Scientist: How does a binder cover a site that mixes greasy side chains, acidic groups and exposed backbone? That is the problem posed by Immunity protein 50 from Hyphomicrobiales.

The target sequence, possibly one domain of the protein, is MVWSMDEILQIRVRAQQELAASLADIPGGRDVLDWFDGPPEFGDAEIVSLHLDRRGPITLRIALDHCGKSAIFVFDLAAWIDTDLRGFSHQNVISGLTLRRAEEREVQPWELGVGCRPGEWTIELGPCFGAYGTIRADIARIVIEQVPDA

The starting design, a 94-residue minibinder, is SVEVSWDPATRVLTVDLDLEGVRDTAVVDLDGPPIASVDSPRTRRTARPESPDSGTVVADLFSPDGERLLRLTVRARVDGDRLTAEPALRLFRR

Predicted starting complex, target first:
Amino acid sequence: MVWSMDEILQIRVRAQQELAASLADIPGGRDVLDWFDGPPEFGDAEIVSLHLDRRGPITLRIALDHCGKSAIFVFDLAAWIDTDLRGFSHQNVISGLTLRRAEEREVQPWELGVGCRPGEWTIELGPCFGAYGTIRADIARIVIEQVPDA
Amino acid sequence: SVEVSWDPATRVLTVDLDLEGVRDTAVVDLDGPPIASVDSPRTRRTARPESPDSGTVVADLFSPDGERLLRLTVRARVDGDRLTAEPALRLFRR
């Protein structure tokens, strides 16, 4: 398989456009786009944590430096969550992040708890170092926690 | 340019890089150990298997002044003789 640099740049542009469109559909996503003046690039971003609590918040926290701005993206996840993350370690760097509407394959009713439904978003965390994989969930909102500068 | 090739007999992925005239080659042996970072004045790269059927190459390109210009990640997956791969590019601005 061969790509020219022009083809790779076009792949990057398309990925950024798709991320911007998905963020626009998520509560808090437009604030992300405004804060970064466009879709951020998640290459070299770091997975800080995935917090799973059956009675509390479910959050994915990703640290990113982009355009001279440092932030932690907090994905406030809801509903039944299906996670397939591999290789979580001391350091978890991703090659990128995509947000797609979840694919059509249905989850059987006996795979879900009472009153649960499959999440409508798939978060794909591309491999780089450490953890990578996918999380299927509803995304209630995205929040930026700004990291203080000196 | 980026070229990814797969040799089913040896189970080795080869990634040939030409990043703005800076050339490098990374090798992933899907049955072998991960390769630690290989550094040069203009590049830094790592290559490792992720599973029996997949591998990842990460390559950074640096300016002569030591500033990171880009990161290219190539995720490759194999199924018998078939190869699929995805490049992901991030540009760093100063």

Colleague: We can compare each step with the incumbent, the best design so far. All structures and binding changes here are computed predictions, not laboratory measurements.

Scientist: The first step is p.Val58Trp, in the binder's sixth strand, where valine rests on target Cys128 and Phe129. Does the binder become less sticky?

Colleague: Yes, it is predicted to be less sticky. Tryptophan keeps Cys128 but loses Phe129, although binder Arg48 gains contacts with target Gly130 and Tyr132. The ring is probably too bulky for this loop.

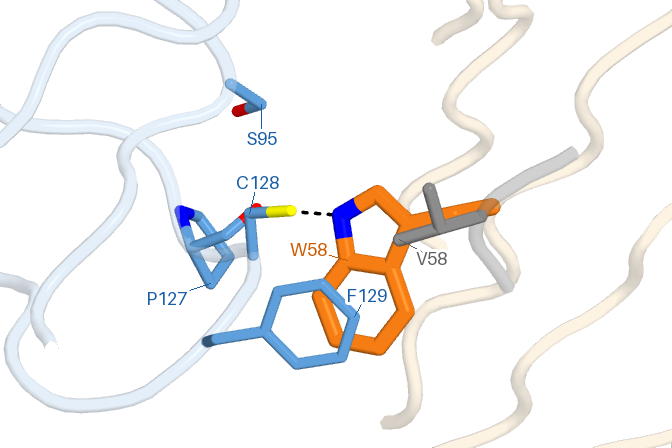
The p.Val58Trp edit, with the old side chain gray, the new one orange, and target Ser95, Pro127, Cys128 and Phe129 blue. Here and below, any dashes link polar atoms that lie close in one sampled model; a bond that most other predictions lack is treated as absent in the text.

Scientist: Binder Glu50, in strand five, touches target Tyr132, and binder Ala85, in strand eight, touches target Trp3. Does p.Glu50Val with p.Ala85Trp gain or lose affinity?

Colleague: It loses a great deal of predicted affinity. Both positions keep their partners, but binder Val2 and Val4 stop packing against Trp3, and Val4 loses its backbone hydrogen bond to target Met1. The tryptophan may crowd out the first strand, though this step cannot separate the edits.

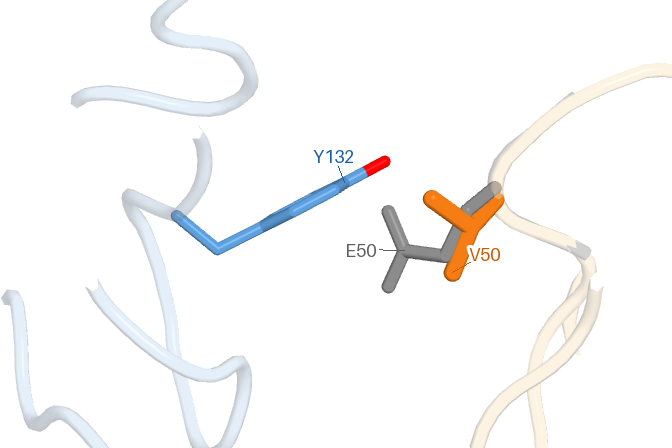
The p.Glu50Val edit beside target Tyr132, with the old binder laid onto the new pose.

Scientist: Would p.Glu50Trp with p.Arg75Val mature affinity? The glutamate lies against target Tyr132, while the arginine, in strand seven, forms a salt bridge with target Glu124 and touches Pro127.

Colleague: No, the pair erodes modelled affinity. Binder Trp50 contacts Pro127 and Tyr132, with a backbone hydrogen bond to the latter. Binder Val75 keeps Pro127 but cannot form the bridge. Either the added bulk or the lost arginine could be responsible.

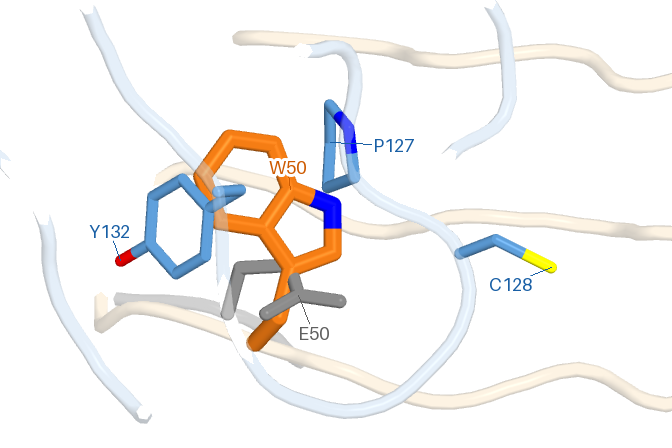
The p.Glu50Trp edit with target Pro127, Cys128 and Tyr132.

Scientist: What is your verdict on replacing that same bridging arginine through p.Arg75Leu, together with p.Phe92Tyr, at a loop residue resting on target Asp44?

Colleague: Neutral; predicted binding is flat, so the incumbent stays. Leucine keeps target Pro127, and tyrosine only grazes Asp44. The bridge to target Glu124 appears dispensable, so its loss alone probably does not explain the previous step.

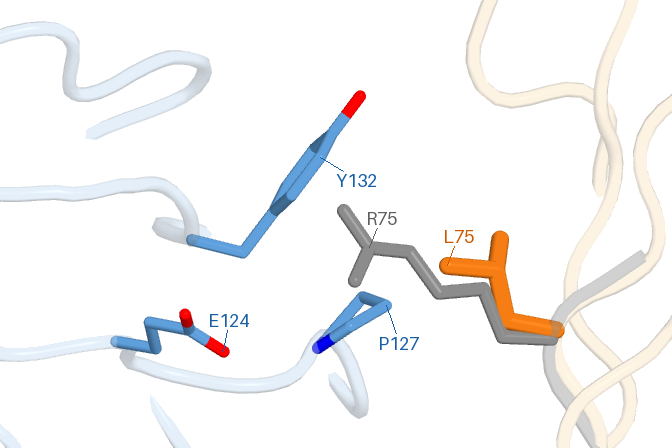
The p.Arg75Leu edit near target Glu124, Pro127 and Tyr132.

Scientist: Binder Ser1 brushes target Trp3, Ser4 and Met5, while binder Arg71, in strand seven, forms a salt bridge with target Asp44. Would you expect p.Ser1Gly with p.Arg71Gln to help engagement?

Colleague: No, it is expected to hinder engagement severely. Glycine keeps the same faint contacts, but glutamine only skims target Asp44 and Ser95. A new backbone hydrogen bond from binder Leu89 to target Arg12 does not compensate. Losing the charge pair is the likelier cause, though neither edit is isolated.

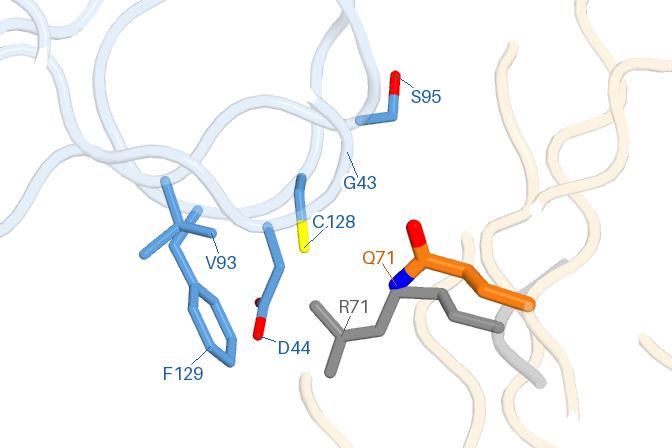
The p.Arg71Gln edit among target residues including Asp44, Ser95 and Cys128.

Scientist: Is binding gained or reduced with p.Val58Ala and p.Leu83Val? The original valine meets target Cys128 and Phe129, and the leucine, in strand eight, meets target Met1.

Colleague: Neither; computed binding is about the same, and neither edit is kept. Both shorter side chains nearly lose their partners, while binder Leu91 gains a backbone hydrogen bond to target Glu41. Either that packing matters little or the new bond offsets its loss.

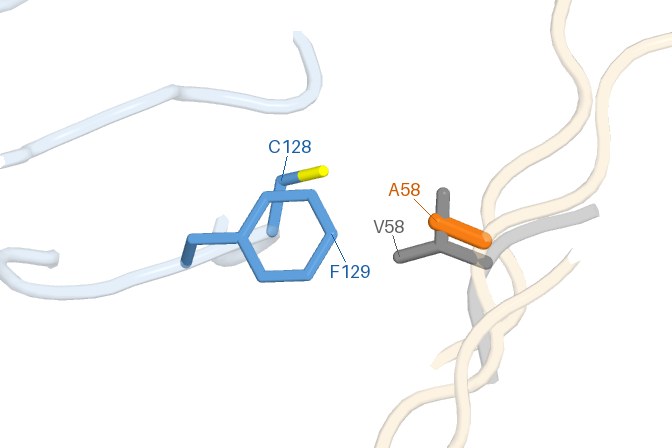
The p.Val58Ala edit beside target Cys128 and Phe129.

Scientist: Binder Pro87, in strand eight, nestles among target Trp3, Ile8 and Ile11. Does p.Pro87Ala make the binder less sticky?

Colleague: Yes, far less sticky in the prediction. Alanine reaches only Trp3, and binder Leu83 loses target Met1. Proline's compact ring probably fills a hydrophobic hollow between the target's strand and helix, and its rigidity may also help.

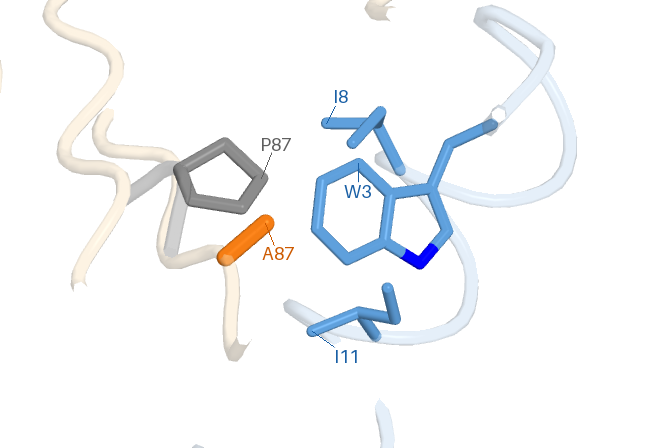
The p.Pro87Ala edit with target Trp3, Ile8 and Ile11.

Scientist: Further along, binder Leu89 lies against Ile8, Leu9 and Arg12 of the target's helix. Does p.Leu89Ala gain or lose affinity?

Colleague: Neither; predicted affinity is roughly conserved, and the incumbent stands. Alanine makes only glancing contact with target Ile8, Arg12 and Glu41. Binder Leu91 picks up target Leu9, which may compensate.

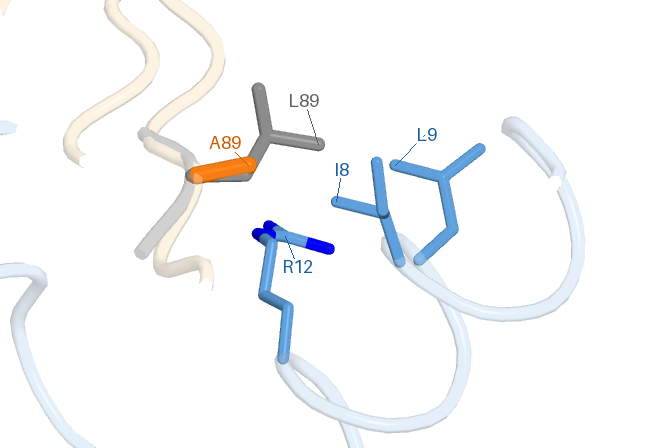
The p.Leu89Ala edit facing target Ile8, Leu9 and Arg12.

Scientist: Binder Glu3, in strand one, touches target Val2, while the binder's loop residue Arg93 has no consistent partner. Would p.Glu3Leu with p.Arg93Ser count as affinity-maturing?

Colleague: No, modelled affinity stays flat, so both are dropped. Leucine still touches target Val2, serine grazes target Cys67, and binder Arg48 loses its hydrogen bond to target Cys128. A greasier side chain seems to add little here.

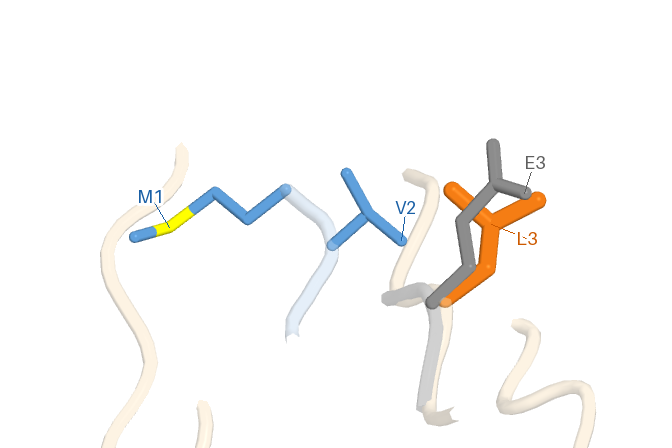
The p.Glu3Leu edit alongside target Met1 and Val2.

Scientist: What verdict goes to p.Ala85Arg with p.Phe92Trp, whose original residues contact target Trp3 and Asp44, respectively?

Colleague: Very unfavourable; predicted binding falls sharply. The model cannot place this binder reliably, so contacts offer no explanation. A long, charged side chain may fit poorly beside Trp3, but the new tryptophan could contribute too.

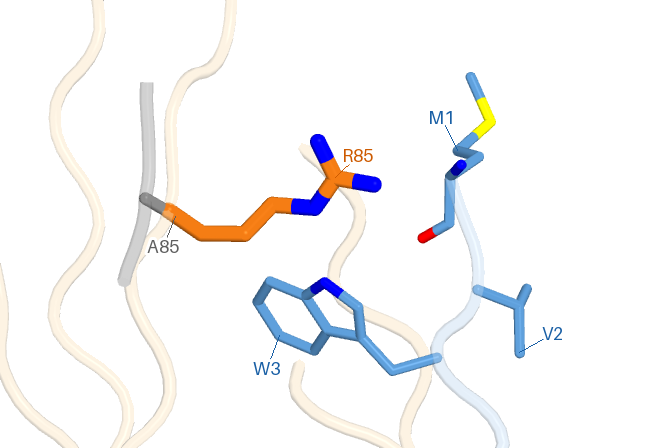
The p.Ala85Arg edit with target Met1, Val2 and Trp3.

Scientist: Would p.Val58Phe help engagement, at the valine that touches target Cys128 and Phe129?

Colleague: No, it is predicted to hinder it. Phenylalanine contacts target Pro127 and Cys128 but misses Phe129, and binder Glu50 loses target Tyr132. Both aromatics fare worse here while alanine is tolerated in a pair, which suggests a size limit.

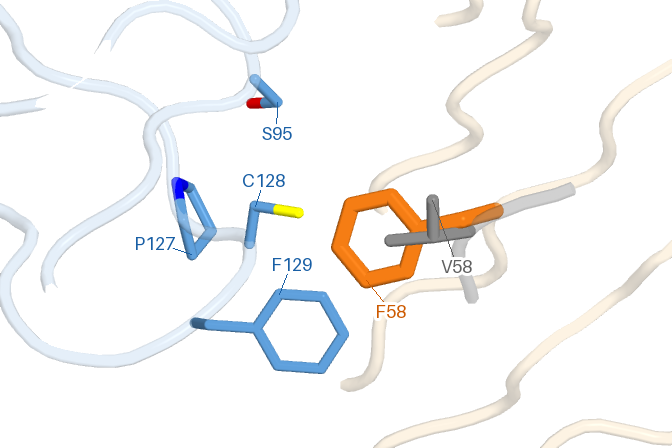
The p.Val58Phe edit near target Ser95, Pro127, Cys128 and Phe129.

Scientist: Is binding gained or reduced with p.Leu89Ile and p.Phe92Met? The leucine contacts target Ile8, Leu9 and Arg12, and the phenylalanine target Asp44.

Colleague: Gained, in the prediction, and both edits enter the incumbent. Isoleucine keeps Ile8 and Arg12, methionine keeps Asp44, and binder Leu91 shifts from target Arg12 to Leu9. Branched isoleucine may suit the strand, and flexible methionine may settle more easily beside the acid, but neither earns the credit alone.

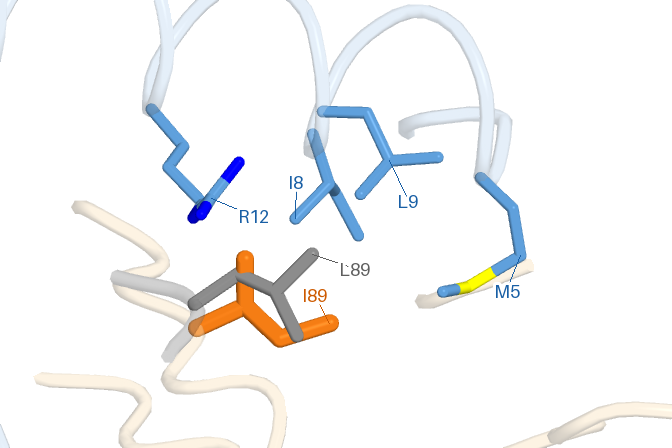
The p.Leu89Ile edit facing target Met5, Ile8, Leu9 and Arg12.

Scientist: Binder Thr46, in strand five, rests on target Phe129, and binder Ala88, in strand eight, skims target Ser95. Does p.Thr46Ile with p.Ala88Ser leave the new incumbent less sticky?

Colleague: Yes, less sticky as modelled, so neither is kept. Both positions retain their contacts, but binder Val58 loses Phe129, while binder Arg48 gains target Gly130 and Tyr132. This echoes p.Val58Trp, so extra bulk may again disturb the fit around Phe129.

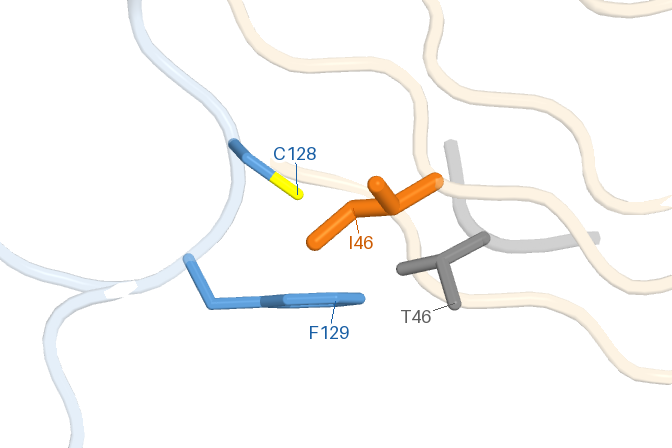
The p.Thr46Ile edit beside target Cys128 and Phe129.

Scientist: Binder Pro49, in strand five, makes no lasting contact with the target. Does p.Pro49Thr gain or lose affinity?

Colleague: It gains predicted affinity and is carried forward. Threonine has no regular partner either, but neighbouring binder Arg48 adds a hydrogen bond to the backbone of target Gly130, while binder Leu91 loses target Leu9. Replacing proline restores a backbone NH and may relax the strand. The Gly130 bond also appears in losing steps, so it is no guarantee of a gain.

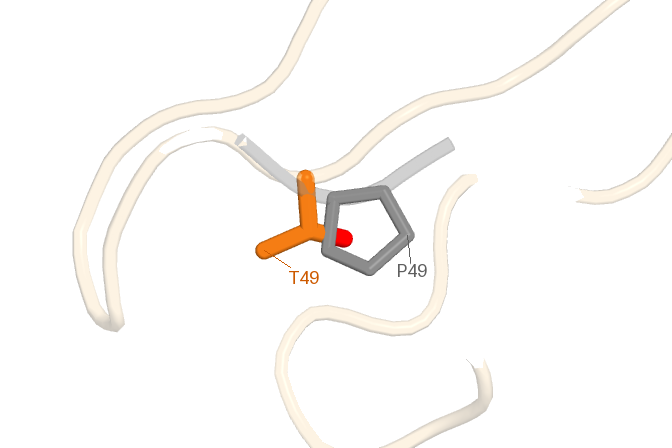
The p.Pro49Thr edit, with no target residue close enough to draw.

Scientist: Would p.Ser1Gly with p.Val4Ala mature affinity? In strand one, the serine brushes target Trp3, Ser4 and Met5, while the valine touches Trp3 and shares a backbone hydrogen bond with target Met1.

Colleague: Yes, it matures predicted affinity, and both edits join the incumbent. Those contacts all persist; binder Val74 gains Trp3, and binder Leu19 loses Met5. Alanine may leave Trp3 more room to settle, though its effect is not isolated. Since glycine is acceptable here, p.Arg71Gln looks more responsible for the earlier loss.

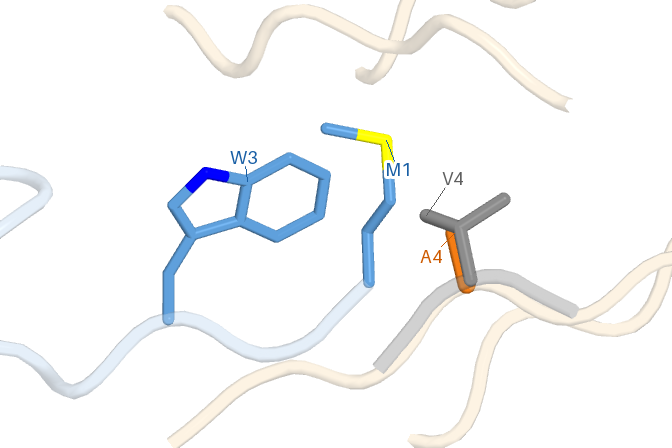
The p.Val4Ala edit alongside target Met1 and Trp3.

Scientist: What verdict would you give p.Ala85Trp by itself, replacing the alanine against target Trp3?

Colleague: Strongly unfavourable; computed binding drops steeply. The new ring touches target Met1 and Trp3, but binder Val2 and Ala4 lose their packing against Trp3, and the backbone bond between Ala4 and Met1 disappears. This edit alone reproduces the disruption seen when it accompanies p.Glu50Val, which supports crowding as the cause.

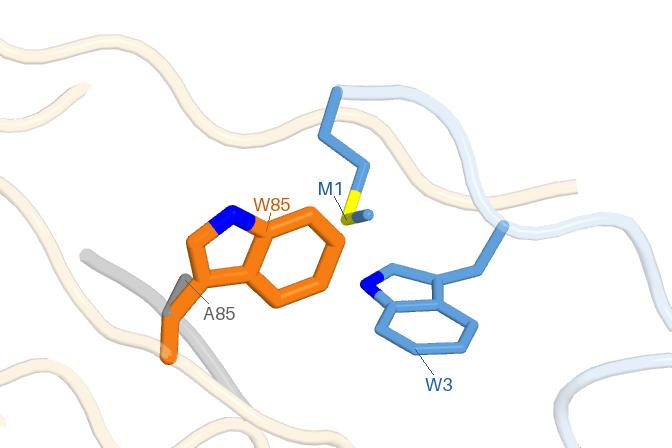
The p.Ala85Trp edit beside target Met1 and Trp3.

Scientist: Which design is best overall?

Colleague: The one carrying p.Ser1Gly, p.Val4Ala, p.Pro49Thr, p.Leu89Ile and p.Phe92Met. It is predicted to bind far better than the start, with a confidently modelled interface.

Its sequence is GVEASWDPATRVLTVDLDLEGVRDTAVVDLDGPPIASVDSPRTRRTARTESPDSGTVVADLFSPDGERLLRLTVRARVDGDRLTAEPAIRLMRR

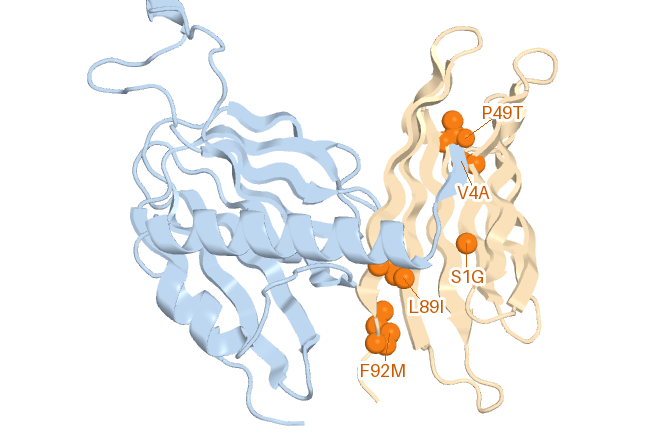
The whole final complex, with the target pale blue, the binder pale orange, and side chains that differ from the start as orange spheres.

Scientist: So what does this target want from a binder?

Colleague: The predictions favour compact hydrophobic residues around target Trp3 and Ile8. Binder Val2 and Ala4 pair their backbone with the target's first strand, while binder Leu72, Val74, Ala85 and especially Pro87 complete the packing. Isoleucine at binder position 89 and methionine at 92 are favoured as a pair.

For the polar surface, they favour arginine. Binder Arg68 and Arg71 pair with target Asp44, binder Arg90 with target Glu41, and binder Arg48 bonds to the backbone of target Cys128 and Gly130, although only Arg71 among these is probed by an edit. The bridge from binder Arg75 seems optional, and threonine is preferred to proline at binder position 49.

They argue against large residues at binder position 85, aromatics at 58, trimming Pro87 to alanine and, probably, neutralising Arg71. At this site, a close fit appears to count for more than added hydrophobic bulk.